# Mutations in a minibinder designed against the bacterial Flp pilus assembly ATPase TadA

Target sequence: MEITQYGLRQLQVNPKAGPTFAQAMRAFLRADPDVIMVGEMRDHETVKMGIEASLTGHLVFSTLHTNSAPETITRLIDMGMDPFNFADSLLGILAQRLTRVLCPECKEPYHPDQQEFDYIKNLYGEYYDERVNIPYTEDLTLYHPKGCKECNDVGYRGRIGLYELLLGDRSLKIQIIDRCLVDDLREAAIKGGMTTLLQDGIHNTFLGKTDMKQVMSVCSR

Starting binder sequence: MKKKDKIEINKETISGYKDPEDLEFAERVLKKFEKAINEMDDDDDDDYDAFILMSKDTDPLLN

Modelled complex:
């Protein structure tokens, strides 16, 4: 692809200029590359446009309606994204669910019992001790909604996002090329460090920003 | 029409990335997502469920 930037054209004409090549590369990467927003990827044509732009060096940002970051991978492949080119260009996938925020004026502190704590810990799964590491104590504080004038007696005011970031790291790229199933991709991503939407919801519950009822309402679909 | 709340993604979202190289990459990718989503001129009502970033020329070892 011929790029209109004059410096890159000069580099292509003089291939022996090693130090100049490294300087041009660093300057190109330090320049804020134009982010190309491809409209929502819902068909083969938009997926093709996104792939082509990303392979020519543009930073491509796009949106989808999917249930999770790992499912986004298989959905894009189903819509015609070549697995090798996808793995070569994937930086990350961010899944989002919006949920309600406990009203800061009236949320009520409470201490969950052991049974409620164990329920939350079991939902988080095997990485709870490594990644959350909050022990049960009788002083552990969570919050539930109450209702006041500031929230029109709803108990919640505003929304926050729950996020799931899947990185295009080397291990995951190999699995994409091998066309592993969604469950294999998810397992590998979680092992590699991905926080699921449900796990991020549990983080926000411990931070006192929301409650498990709100988390489950958007993560259990 | 009121713009959607500015997103702020807490650091716990990426706290599972223990390898320092993976964590640095996660931080860079997350900041790009935050900027792009917060700068979306969203004049439709769709709540998007997922976002993707792609580029062949994103080797951070060159920076």
């Amino acid at each position: 692809m011929e790029i209109t930037q004059y410096g890159l054209r000069q580099l292509q004409v003089n291939p022996k200029a090693g130090p100049t090549f490294a300087q041009a590369m660093r300057a190109f990467l330090r320049a804020d590359p134009d982010v190309i927003m491809v409209g929502e990827m819902r068909d083969h044509e938009t997926v093709k446009m996104g792939i082509e732009a990303s392979l020519t060096g543009h930073l491509v940002f796009s949106t989808l309606h999917t249930n999770s970051a790992p499912e986004t991978i298989t959905r894009l492949i189903d819509m015609g994204m070549d697995p090798f080119n996808f793995a070569d260009s994937l930086l990350g996938i961010l899944a989002q669910r919006l949920t309600r925020v406990l009203c800061p004026e009236c949320k009520e502190p409470y201490h969950p019992d052991q049974q409620e704590f164990d329920y939350i810990k079991n939902l988080y799964g095997e990485y709870y001790d490594e990644r959350v590491n909050i022990p049960y104590t009788e002083d552990l504080t969570l919050y539930h909604p109450k209702g006041c004038k500031e929230c029109n007696d709803v108990g919640y005011r505003g929304r926050i996002g729950l996020y799931e970031l899947l990185l295009g790291d080397r291990s995951l790229k190999i699995q994409i090329i091998d066309r592993c199933l969604v469950d294999d991709l998810r397992e590998a991503a979680i092992k590699g460090g991905m926080t699921t939407l449900l796990q991020d919801g549990i983080h926000n519950t411990f931070l006192g920003k929301t409650d498990m009822k709100q988390v489950m309402s958007v993560c259990s679909r | 029409m009121k713009k959607k709340d500015k997103i702020e993604i807490n650091k716990e979202t990426i706290s599972g990335y223990k390898d320092p190289e993976d964590l640095e990459f996660a931080e860079r990718v997350l900041k790009k997502f935050e900027k792009a989503i917060n700068e979306m001129d969203d004049d439709d009502d769709d709540d998007y469920d997922a976002f993707i970033l792609m580029s062949k020329d994103t080797d951070p070892l060159l920076n």

The site centers on target strands around Phe61 and Leu94. The 63-residue binder pairs its strand, residues 48–54, with both, while its first helix and the preceding loop cover target Tyr163, Leu165 and Leu167. All structures here are computed, so every binding effect is a prediction, not a measurement.

## Phe33Tyr, Ala36Asp, Asp47Ala and Thr58Val

After these mutations, predicted affinity is much lower, and the starting design remains the current lead. Tyr33 brings a hydroxyl to the target backbone at Gly92–Leu94, Asp36 puts a charge against target Phe61, and Ala47 gives up the salt bridge to target Arg159. Burying polar groups may cost more than Tyr33's new hydrogen bonds return.

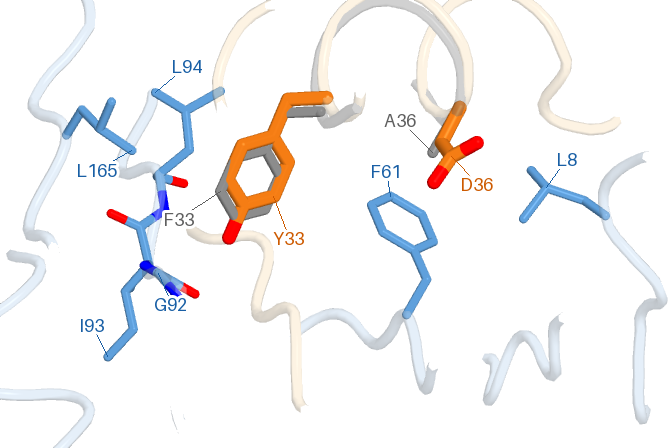
Phe33Tyr and Ala36Asp with target Phe61 and Leu94, showing old side chains in gray, new ones in orange and target residues in blue. Dashes in these pictures mark polar contacts in a single prediction; the text goes by what most predictions agree on, which may be fewer bonds.

## Ile9Phe, Glu12Ser and Asp49Gln

When these enter the current lead, modeled binding is essentially unchanged, and they are not kept. Phe9 extends from target Tyr163 to Leu94. Gln49 loses the salt bridge to target Arg97 and the backbone bond to Leu64, while binder Asp47 gains one to target Leu98, possibly compensating.

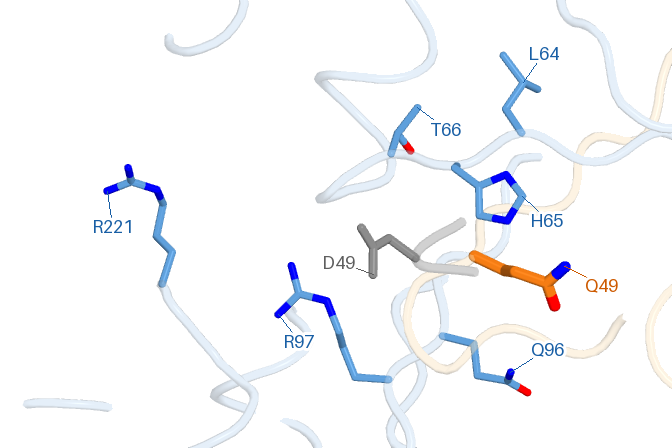
Asp49Gln with target Leu64, Gln96 and Arg97.

## Tyr17Phe, Ala36Gly and Met40Phe

If this set is applied, binding is expected to stay flat, so the lead stands. Phe17 cannot hydrogen-bond to the backbone of target Leu165 but still covers Leu167 and Gly192–Met194, suggesting the ring matters more than the hydroxyl. Gly36 largely releases target Phe61, while Phe40 spreads onto target Met37–Gly39.

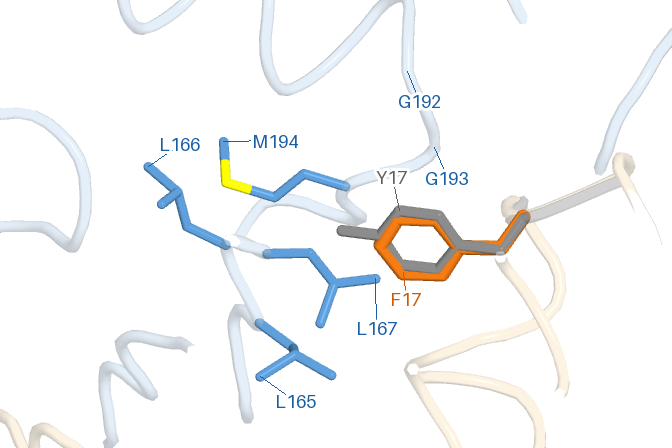
Tyr17Phe with target Leu165, Leu167 and Met194.

## Ala36Leu, Asp49Gln, Ala50Val and Pro60Leu

Modeling suggests that this mutant gains affinity, and it becomes the current lead. On the helix, Leu36 reaches target Met37 as well as Phe61. Val50, a good strand former, keeps its backbone bond to target Leu64 and adds contact with Thr72 and Ala95. Leu60 meets target Asp34, His58 and Leu59, where proline made no lasting contact. Gln49 again forgoes target Arg97. Added nonpolar burial plausibly explains the gain, though no mutation is isolated.

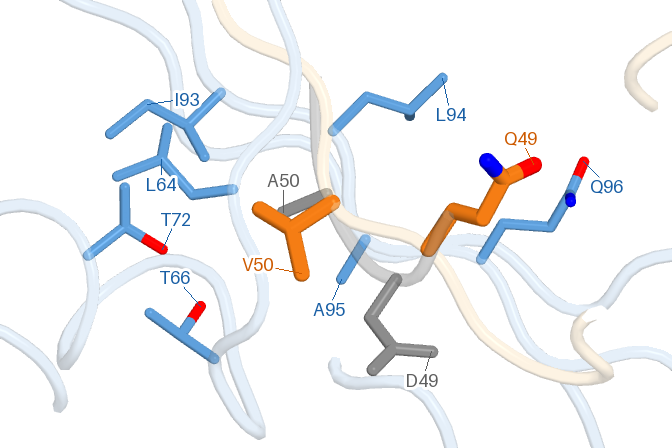
Ala50Val and Asp49Gln with target Leu64, Thr72, Ala95 and Gln96.

## Ile9Ala, Phe51Leu, Leu53Tyr and Lys56Glu

This mutant's predicted interaction is far weaker than the current lead's, and it is dropped. Leu51 keeps its backbone bond to target Leu94 but loses the ring's contacts with Phe61, Thr63 and Gln96. Glu56 forfeits a salt bridge to target Asp88. The bulkier Tyr53 takes over target Gly92 from binder Phe33, perhaps crowding the helix.

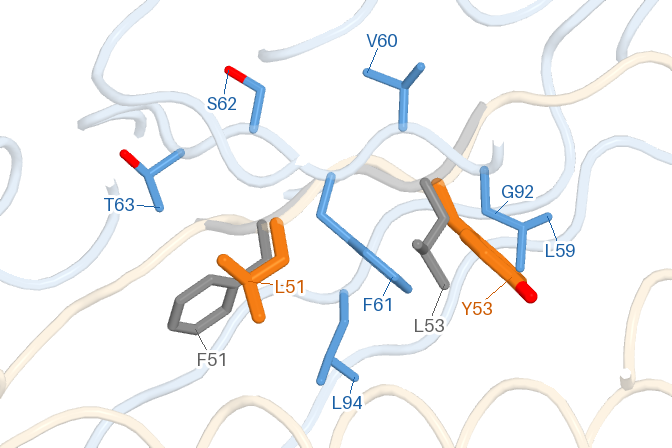
Leu53Tyr and Phe51Leu with target Phe61, Gly92 and Leu94.

## Lys2Arg, Phe25Leu and Leu60Gln

After these mutations, computed affinity is about the same, and the lead is retained. Arg2 stays off the interface, and Leu25 holds target Leu167 but loses Leu91. Gln60 trades contact with target Asp34 and His58 for a hydrogen bond to the Gly57 backbone, so this position seems to accept polar groups.

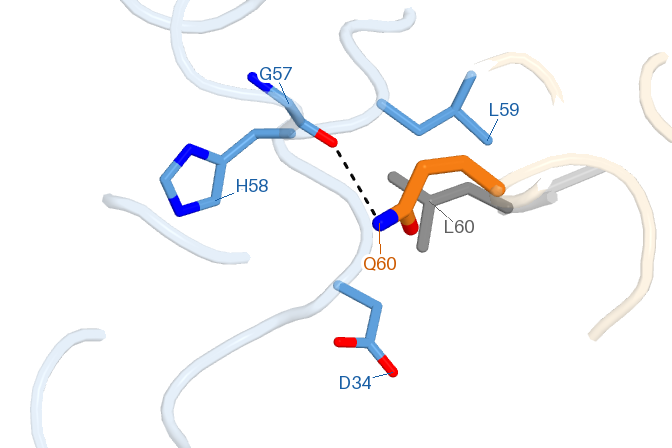
Leu60Gln with target Asp34, Gly57, His58 and Leu59.

## Asp22Tyr, Val50Asn, Phe51Glu and Asn63Val

When these are introduced, predicted binding is greatly weakened, and the mutant is discarded. The binder adopts another pose, with Asn50 and Glu51 disengaged from the target. Polar side chains probably cannot sustain the strand's hydrophobic contacts, and the new contacts of Tyr22 and Val63 belong to this altered arrangement.

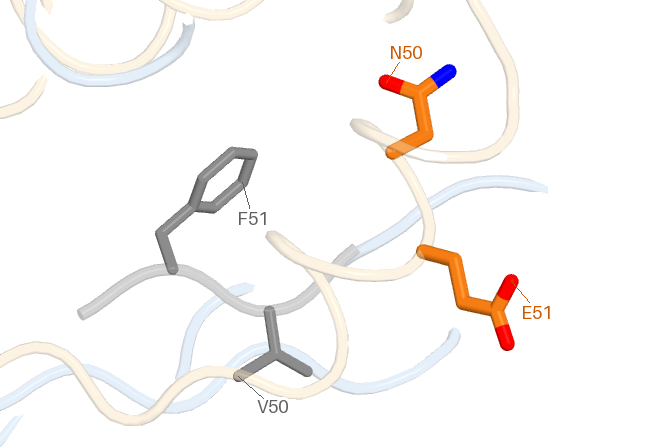
Phe51Glu and Val50Asn, with the old binder laid onto the new pose.

## Thr13Met, Ser15Lys and Met54Leu

If these mutations are made, modeled binding stays level, leaving the lead in place. Met13 exchanges a hydrogen bond to target Asp200 for wider contact around Tyr163–Leu165, and Lys15 lies clear of the target. Leu54 loses target Met41 and Met81 but gains Leu90 alongside Phe86, apparently an even hydrophobic trade.

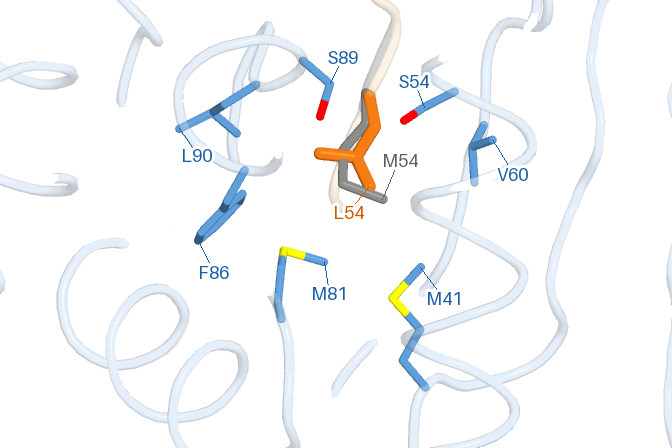
Met54Leu with target Met81, Phe86 and Leu90.

## Asp45Phe, Met54Leu and Lys56Ile

Modeling indicates that the binder gains affinity, making this mutant the current lead. Where aspartate had no steady partner, Phe45 lies against target Gln96 and Leu98, and neighboring binder Asp46 now hydrogen-bonds to target His65 and Gln96. Leu54 repeats its earlier exchange, while Ile56 stays on target Leu55 without the Asp88 salt bridge. Anchoring the acidic binder loop is a plausible, unisolated cause.

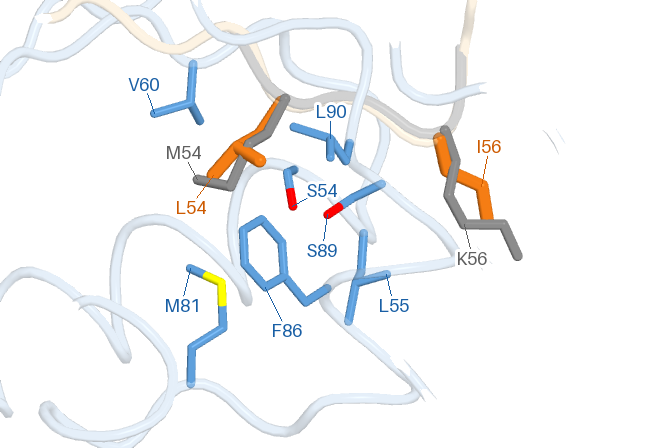
Met54Leu and Lys56Ile with target Leu55, Phe86 and Leu90.

## Phe25Leu, Lys32Ala, Phe33Met and Leu60Lys

The computed interaction roughly keeps the strength of the current lead, which stands. Ala32 leaves target Leu59, Leu25 again loses target Leu91, and Lys60 swaps its contacts for a hydrogen bond to target Gly57. Met33 loses target Gly92 and Leu165 but still spans Phe61, Ile93 and Leu94, which may suffice.

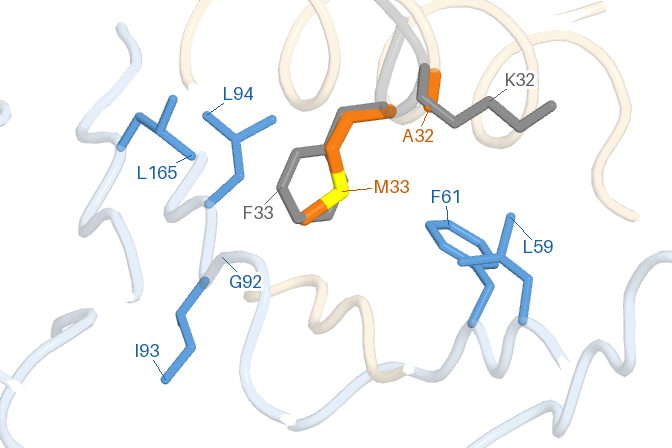
Phe33Met and Lys32Ala with target Leu59, Phe61 and Leu94.

## Tyr17Asn, Phe25Glu and Val29Ala

After these mutations, predicted affinity is lower, and none is kept. Asn17 retains only target Gly193, while Glu25 and Ala29 scarcely reach target Leu167. All three original side chains covered that leucine, so uncovering it is the likely cost.

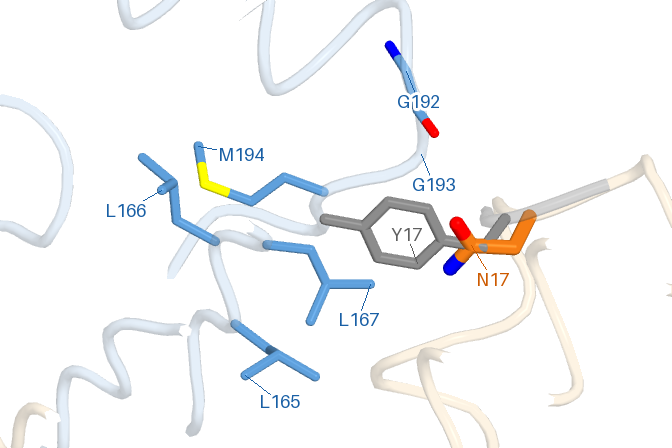
Tyr17Asn with target Leu167, Gly193 and Met194.

## Asp22Leu, Glu27Lys and Asp46Glu

When these enter the current lead, expected binding hardly changes, and they are set aside. Glu46 preserves the hydrogen bonds to target His65 and Gln96, and Lys27 has no target partner. Leu22 adds contact with target Leu167, perhaps redundantly, since that residue is already covered.

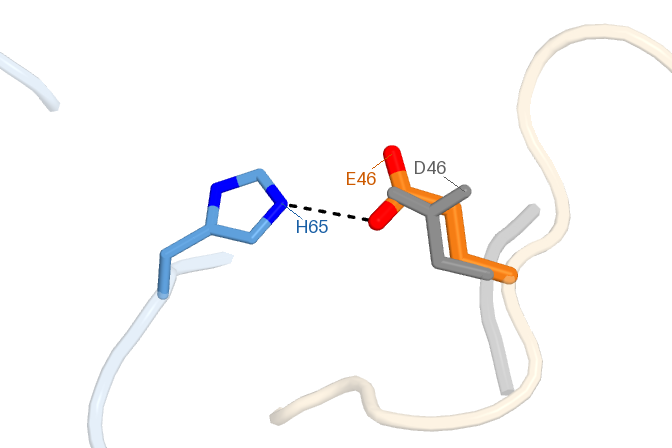
Asp46Glu with target His65.

## Lys18Tyr, Asp47Asn, Val50Phe and Phe51Ile

If this set is applied, predicted binding falls sharply, and the lead stands. The mutant cannot be placed reliably, so its contacts offer no explanation. By inference, Phe50 may overfill the space beside target Thr72 and Ala95, while Ile51 removes the ring over target Phe61 and Asn47 the charge facing target Arg159.

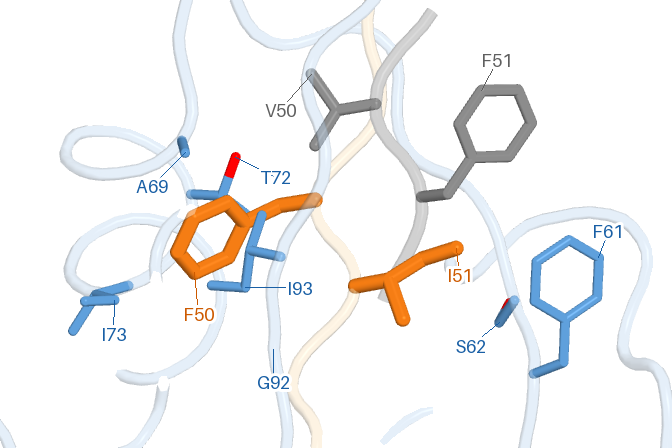
Val50Phe and Phe51Ile laid onto the earlier pose, with target Phe61 and Thr72.

## Asp46Glu, Phe51Gln, Leu54Lys and Leu60Glu

Modeling suggests that this mutant loses affinity, and it is dropped. Lys54 brings a charge to hydrophobic target Phe86 and loses Leu90, and Gln51 gives up side-chain contact with target Leu94 and Gln96. Glu60 disengages, while Glu46 now sits near the like charge of target Glu40. Any of these could contribute.

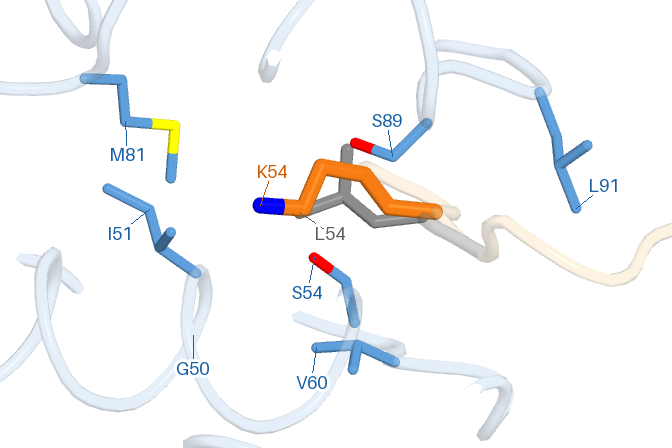
Leu54Lys with target Val60, Met81 and Ser89.

## Phe33Leu, Gln49Asp, Val50Ala and Phe51Tyr

The predicted interaction loses strength against the current lead, which is retained. Leu33 reaches only target Phe61 and Leu94, missing Ile93, which methionine kept. Ala50 vacates target Thr72 and Ala95, and Tyr51 loses side-chain contact with target Leu94. Asp49 does not recover its salt bridge. Thinner hydrophobic contact probably underlies the decline.

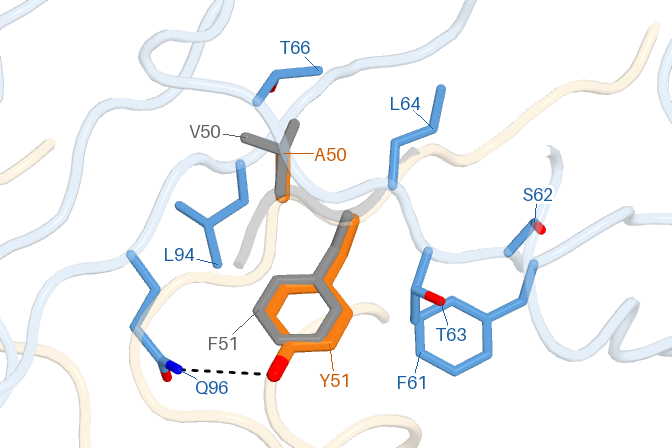
Phe51Tyr and Val50Ala with target Phe61, Leu64 and Leu94.

## Glu12Ser, Asp47Glu and Ile52Thr

After these mutations, modeled affinity is about the same, so the lead stays. Ser12 keeps the backbone bond to target His203, and Glu47 the salt bridge to target Arg159. Thr52, branched like isoleucine, preserves pairing with target Ser62 but loses Phe86 and Leu90; the contacts do not explain why this is tolerated.

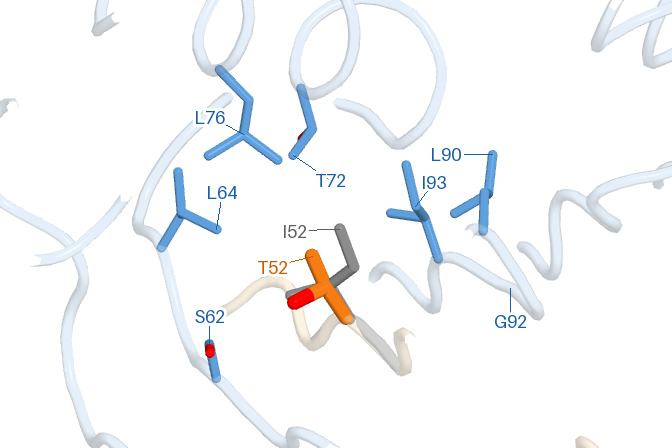
Ile52Thr with target Ser62, Leu90 and Ile93.

## The resulting binder and the target's preferences

The best design carries Ala36Leu, Asp45Phe, Asp49Gln, Ala50Val, Met54Leu, Lys56Ile and Pro60Leu. It is predicted to bind better than the start, with a confidently modeled interface.

Final binder sequence: MKKKDKIEINKETISGYKDPEDLEFAERVLKKFEKLINEMDDDDFDDYQVFILLSIDTDLLLN

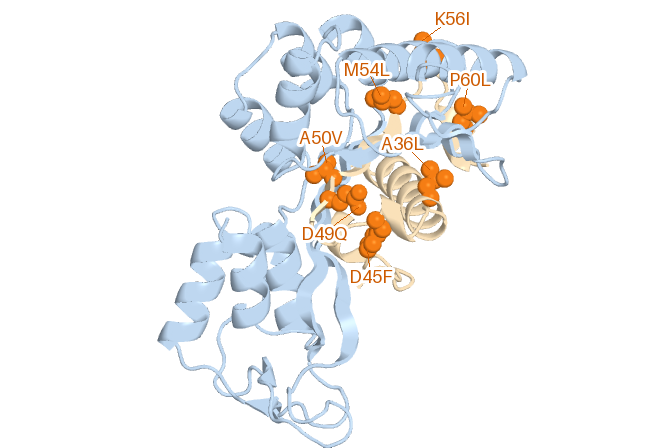
The final complex, with the target pale blue, the binder pale orange and the mutated side chains as orange spheres.

Although mutations were only tested in groups, the predictions favor a binder strand paired with both target strands and lined with fitted hydrophobic side chains. Binder position 51 appears to need phenylalanine over target Phe61 and Leu94, as every mutant replacing it fares worse. Position 50 suits valine, 53 leucine, and 54 leucine or methionine.

Beyond the strand, the predictions favor phenylalanine or methionine at binder position 33, an aromatic ring at 17, and nonpolar residues at 25 and 29 to cover target Leu167. Leucine at 36 and phenylalanine at 45 accompany predicted gains, and an acid at 47 complements target Arg159. Binder positions 12, 49 and 60 seem more permissive. The changes to avoid are charges against the hydrophobic surface, polar or oversized residues at 50, and tyrosine at 33 or 53.